The target was the anti-sigma factor antagonist from Chloroflexota.

Target sequence: MEITITTTGVIDQIIITGSIDALTAPQLINTINAHIHDGHPNVIADFSKVEFMSSAGLRAILASVKEARANGGDFRLAAPQPNVEKVLKMSGFHNIVKVFTNVDDALASFESQNNG

Starting nanobody binder, numbered sequentially along the chain: EVQLVESGGGLVQAGGSLRLSCAASGFAVSSNDSYWYRQAPGKEREWVAAITKYGDLFYADSVKGRFTISRDNSKNTVYLQMNSLKPEDTAVYYCNVDYEDDDGTHTDYWGQGTQVTVSS

Predicted complex (target, then binder):
């Protein structure tokens, strides 16, 4: 699993490549939480290169959502592949986290939040 | 006492086939998500295949079309059929189950692993 982070203004875009599973999720959480605690609680998780997400991975992503919100921000998903989107829907995760077809829509959603 | 025991590993020539088994005790595989992982020498352990409690199947791109995960609920066993094996498939293969108890608490259980060696 590879993690690349790009910051735009106050928003961190986190590009995840590979599988989010019981073995890789701890590194991902530690990386995300470090950024949240360093004053970057507005996160877009770019899932365009996520091959698979296990149920352990889903639970870890939920923990990061709670951490971002506890620090005054939000955690939003962009561009999930069809198999990952199925997992998100079956778990009811769409009721908890905002999910977008692409990163640009996810970025725009933070400006709508500020206007709203 | 939850237990997972892998078997079926061994030495095989490139292009050959092996079938791995993961026999579970202490819980029903039919009620939980099951996974295969592997660890090649000097590499991190990586996900290979999944079968959900609902029967949905998922594969890593590196094995798609060559490996098949399946489950036999009557034997409480998860299988990994590995065809068209390559030297790059040489690894210790691990069974993993995401066990959910009656309270909804999740625990990951792991087998001890079984060695697969693919000679060129």
């Amino acid at each position: 699993m590879e993690i690349t982070i790009t910051t735009t203004g106050v928003i961190d875009q986190i590009i995840i490549t590979g599988s989010i599973d019981a073995l890789t999720a701890p590194q991902l959480i530690n990386t995300i939480n470090a950024h949240i605690h360093d004053g970057h609680p507005n996160v877009i998780a770019d899932f365009s290169k996520v091959e698979f997400m296990s149920s352990a991975g889903l639970r870890a992503i939920l923990a990061s959502v709670k951490e971002a919100r506890a620090n005054g921000g939000d955690f939003r998903l962009a561009a999930p592949q069809p198999n990952v989107e199925k997992v998100l829907k079956m778990s009811g995760f769409h009721n908890i986290v905002k999910v977008f077809t692409n990163v640009d829509d996810a970025l725009a959603s933070f400006e709508s939040q500020n206007n709203g | 006492e939850v237990q997972l025991v892998e078997s079926g590993g061994g030495l095989v020539q490139a292009g050959g086939s092996l079938r791995l088994s993961c026999a579970a005790s202490g819980f029903a595989v039919s009620s939980n998500d099951s996974y295969w992982y592997r660890q090649a020498p000097g590499k991190e352990r990586e996900w290979v295949a999944a079968i959900t409690k609902y029967g949905d199947l998922f594969y890593a791109d590196s094995v798609k079309g060559r490996f098949t995960i399946s489950r036999d609920n009557s034997k409480n066993t998860v299988y990994l059929q590995m065809n068209s094996l390559k030297p790059e498939d040489t690894a210790v293969y691990y069974c993993n189950v995401d066990y959910e108890d009656d309270d909804g608490t999740h625990t990951d259980y792991w087998g001890q692993g079984t060695q697969v060696t693919v000679s060129s």

All structures and outcomes here reflect a computational prediction of the interface, and none was measured in a laboratory.

The first mutant, F58G/H106F, made the modelled interaction much weaker. In the binder, F58 of CDR2 had rested against target F52, while H106 of CDR3 lay against target R59 and hydrogen-bonded to it. Glycine removed a ring and phenylalanine removed a hydrogen-bonding group, but the mutant could not be placed reliably, and either swap may have been responsible.

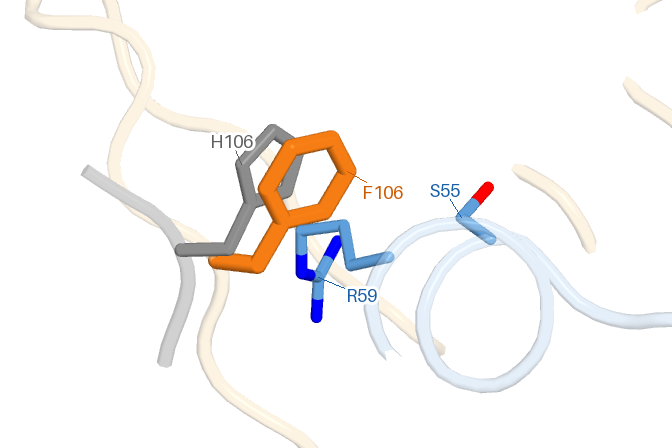
H106F is shown with target S55 and R59, with the old side chain gray, the new one orange and the target's residues blue. These views use one predicted model apiece and draw its polar contacts as dashes; the text follows the consensus of the predictions, so the two can differ.

D33E/D98G was inferior by the score. Binder D33 had only grazed target S55, whereas D98 had hydrogen-bonded to that serine and formed a salt bridge with target R59. Losing the charge pair was a plausible cost, though the swaps were not separated and the new binding geometry was uncertain.

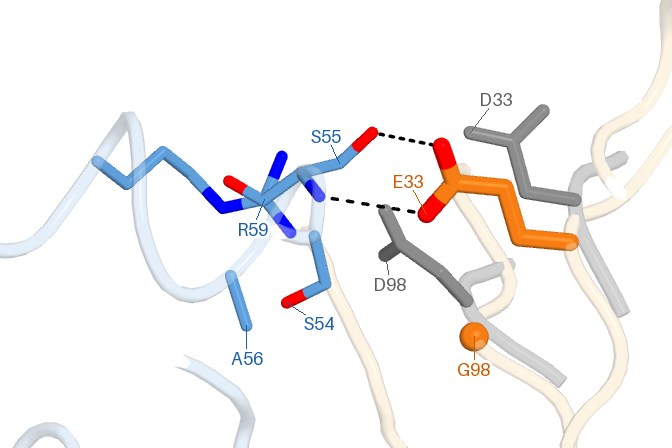
D33E/D98G is shown with target S54, S55, A56 and R59.

With A50S, the modelled interaction got weaker. The methyl group of binder A50, in CDR2, had touched target F52. No dependable arrangement emerged for the mutant, but a polar hydroxyl may have been a poor neighbour for that nonpolar ring.

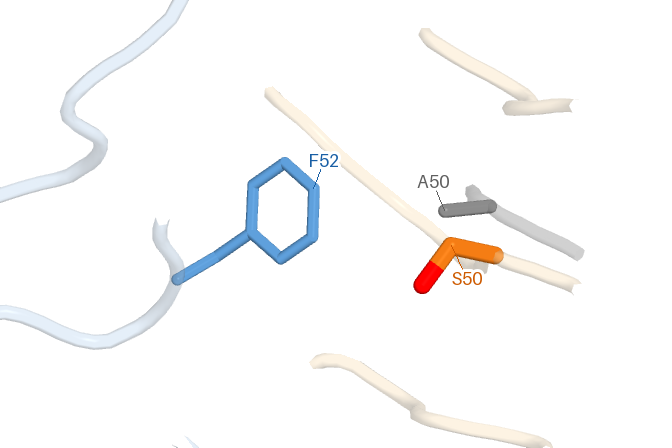
A50S is shown beside target F52.

Y54R strengthened the modelled interaction and was carried forward in the parent sequence, the best design so far. Both side chains at this CDR2 position lay against target M90, so that contact alone did not explain the gain. The new parent also showed binder D56 against target M90, F58 reaching target N83, K86 and V87, and D33 hydrogen-bonding to target S55, which suggested a closer overall fit.

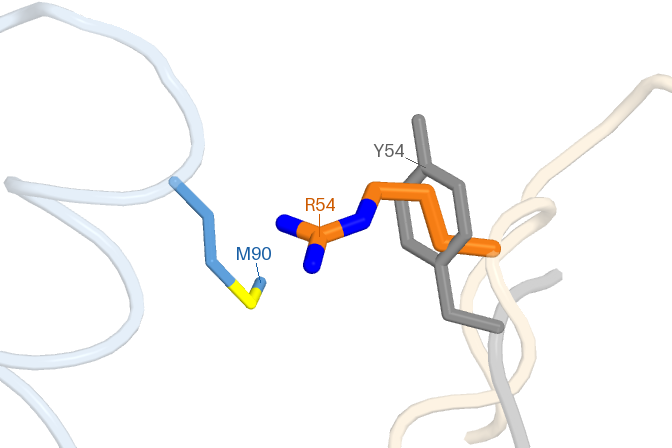
Y54R appears with target M90.

Y35F/D56Y was far inferior to the new parent sequence by the score. Binder Y35, in CDR1, had nestled against target F52 and S54 and hydrogen-bonded to both the backbone and side chain of target S55. Binder D56 had formed a salt bridge with target K86. The mutant lacked both the hydroxyl and the negative charge behind those bonds, and either loss could explain why it found no convincing position.

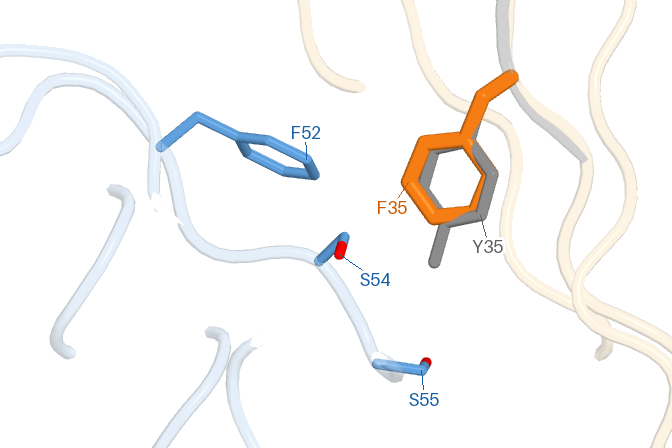
Y35F is laid onto the parent's pose, with target F52, S54 and S55.

Y35A/D108Y weakened the modelled interaction. Binder D108, in CDR3, had only brushed target A22 and A56, while tyrosine packed against both and hydrogen-bonded to target R59. Alanine, however, kept none of Y35's contacts. Elsewhere, binder D61 gained packing against target E51, and D56 lost its hold on target M90. The losses around Y35 probably outweighed anything the new tyrosine offered.

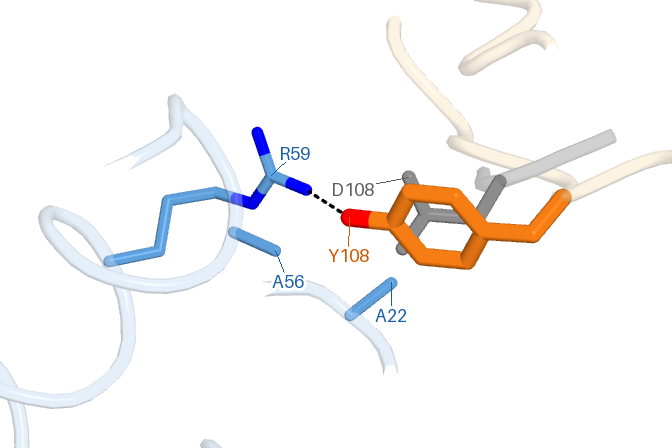
D108Y is shown with target A22, A56 and R59.

The modelled interaction became much weaker with D33F/R54Y. One swap put a bulky nonpolar ring where binder D33 had hydrogen-bonded to target S55, and the other undid the earlier gain beside target M90. Both may have hurt, and there was no trustworthy complex to inspect.

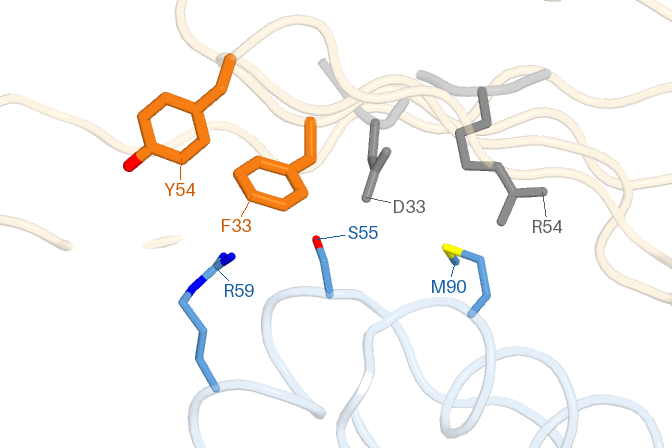
D33F/R54Y appears with target S55, R59 and M90.

F58Y/H106D came out far inferior by the score. Binder F58 had sat among target F52, N83, K86 and V87, where an added hydroxyl might not have fitted. Aspartate could in principle pair with target R59, but it lacked the ring that binder H106 had laid against it. With the mutant's placement unresolved, both explanations remained conjecture.

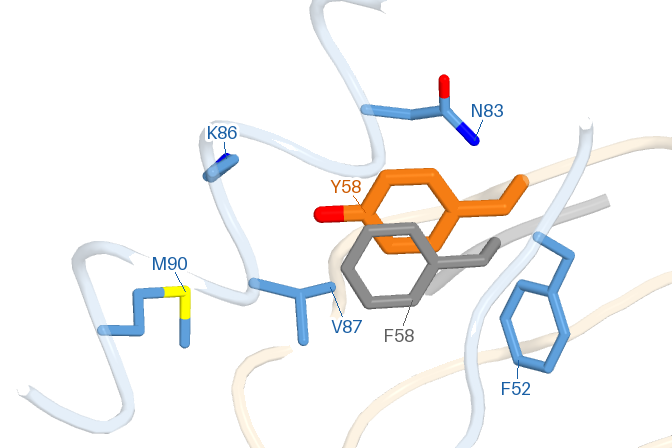
F58Y is shown among target F52, N83, K86, V87 and M90.

The single swap D56G left the modelled interaction weaker. Glycine gave up the salt bridge to target K86 and only skimmed target M90. This suggested that the binder's aspartate was useful, although glycine may also have loosened CDR2.

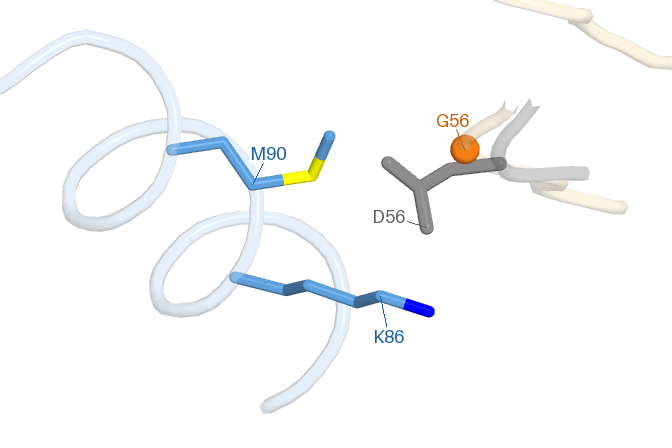
D56G appears with target K86 and M90.

A28T left the score essentially unchanged and was not kept. Neither alanine nor threonine at this CDR1 position made lasting contact with the target, consistent with a site outside the interface.

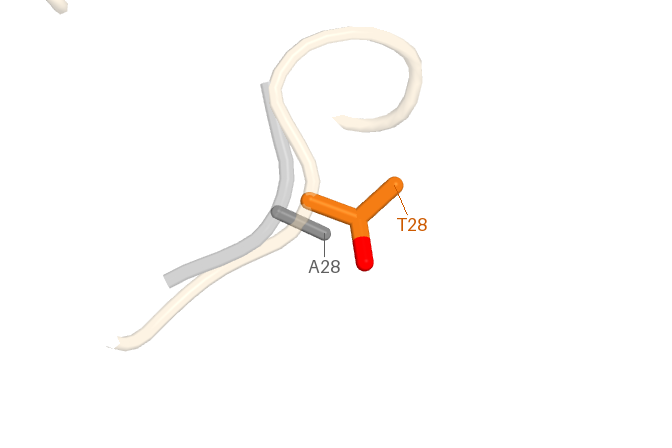
A28T is shown with no target residue near enough to draw.

By the score, R54Y/H106Y was inferior. The tyrosine at binder position 54 did not keep arginine's contact with target M90. The one at 106 still leaned on target R59 but lost histidine's hydrogen bond. Since the reversion alone might have explained the decline, the value of that bond stayed uncertain.

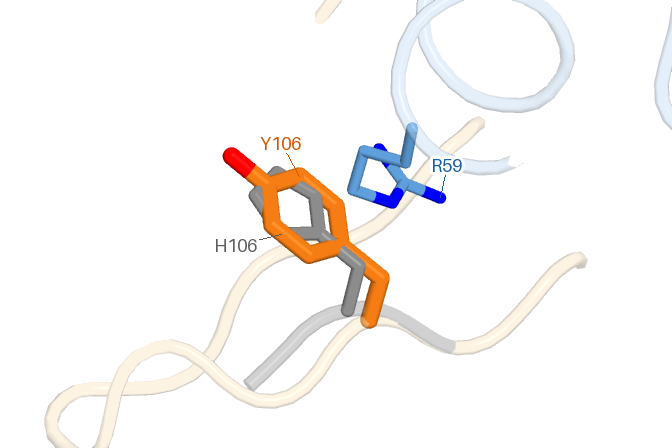
H106Y is shown beside target R59.

D33L/R54Y greatly weakened the modelled interaction. Leucine's side chain could not replace the hydrogen bond from binder D33 to target S55, and the arginine beside target M90 was again removed. No reliable arrangement was predicted. Both nonpolar swaps at position 33 had come with R54Y, so a preference for a polar residue there was only an inference.

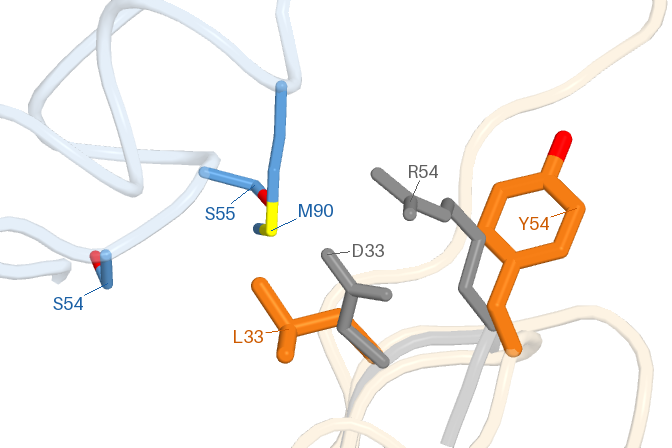
D33L/R54Y is laid onto the parent's pose, with target S54, S55 and M90.

A50M proved far inferior by the score. Methionine kept the site nonpolar but was probably too long for the space where binder A50 met target F52, and the mutant had no well-defined position on the target. Together with A50S, this suggested that the side chain needed to be both small and nonpolar.

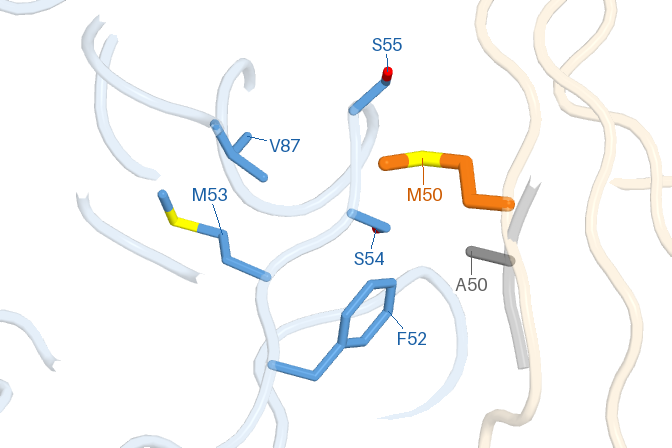
A50M appears with target F52, M53, S54, S55 and V87.

With Y35H alone, the modelled interaction got weaker. Histidine still touched target F52 but lost the packing on target S54 and the hydrogen bonds to S55. Binder D56 also lost contact with target M90, as did F58 with target V87. Tyrosine's longer reach may therefore have helped seat neighbouring CDR2 as well.

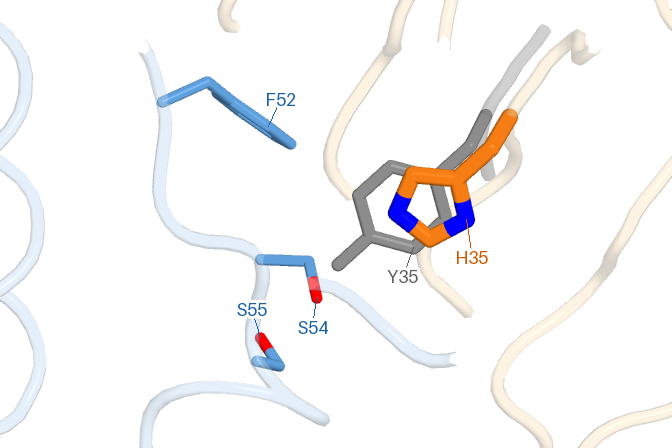
Y35H is shown with target F52, S54 and S55.

A28T/D108Q made the modelled interaction much stronger, and both swaps joined Y54R in the parent sequence. Binder T28 made no persistent contact, while Q108 settled against target A22, which aspartate had only brushed. Because A28T alone had changed little, D108Q was the likely source of the gain. A longer, uncharged side chain plausibly suited the target's small nonpolar alanine better than a carboxylate did.

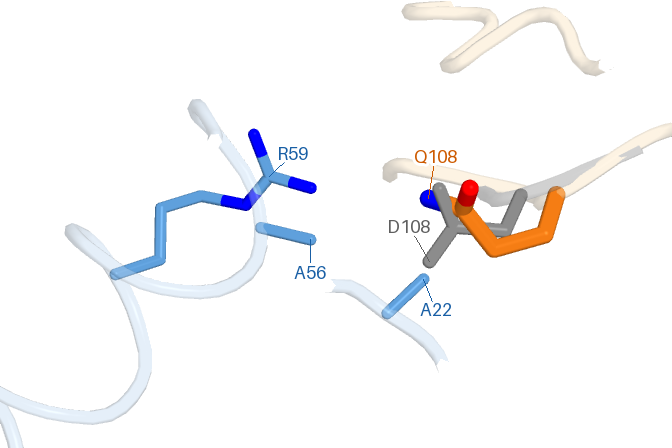
D108Q appears with target A22, A56 and R59.

Against this parent sequence, Y35K was far inferior by the score. Binder Y35 had still rested on target F52 and S54 and hydrogen-bonded to the backbone of S55. A flexible, charged lysine probably could not stand in for the rigid ring and its hydroxyl, though the mutant's contacts could not be determined.

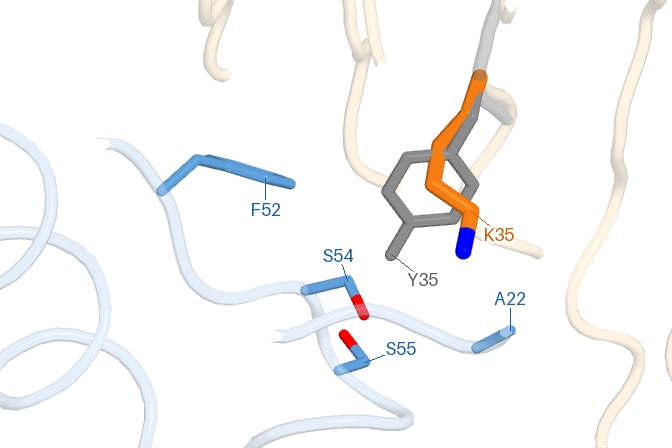
Y35K is laid onto the parent's pose, with target A22, F52, S54 and S55.

Y35H/F58M gave a much weaker modelled interaction. Both new side chains touched only target F52, so binder position 35 lost target S54 and S55, and position 58 lost target N83, K86 and V87. Y35H had already hurt on its own in an earlier parent, which left methionine's share unclear.

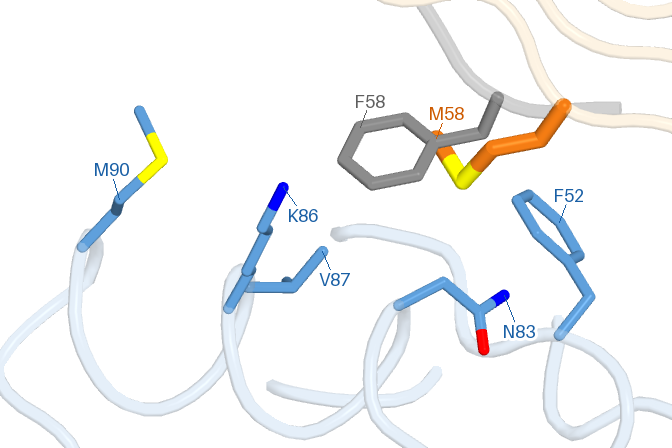
F58M is shown among target F52, N83, K86, V87 and M90.

The best design overall was A28T/Y54R/D108Q. It was far superior to the start by the score, and its interface was predicted with moderate confidence.

Final sequence: EVQLVESGGGLVQAGGSLRLSCAASGFTVSSNDSYWYRQAPGKEREWVAAITKRGDLFYADSVKGRFTISRDNSKNTVYLQMNSLKPEDTAVYYCNVDYEDDDGTHTQYWGQGTQVTVSS

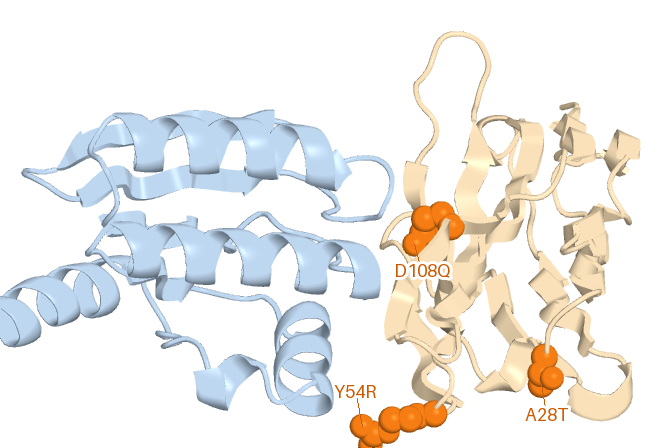
The whole final complex is shown with the target pale blue, the binder pale orange and the A28T/Y54R/D108Q side chains as orange spheres.

The predictions favored a binder that surrounded target F52 with aromatic rings at Y35, W47 and F58 and a small nonpolar residue at A50. Single swaps gave the clearest support for A50 and for Y35, which also bonded to the backbone of target S55. Binder framework residues Y37, R45 and W110 covered target L23, and D61 made a backbone hydrogen bond with target E51, though these, like W47, were never varied.

Around that core, the favored binder met target K86 with acidic D56, target R59 with acidic D98 and the polar ring of H106, and target S55 with D33. The evidence for D33, F58, D98 and H106 came only from paired swaps. The predictions preferred neutral glutamine to aspartate at binder position 108, beside target A22, and arginine to tyrosine at 54, although R54 had no lasting contact in the final complex. They argued against replacing binder Y35, adding bulk or polarity at position 50, or removing the acids that faced the target's positive charges.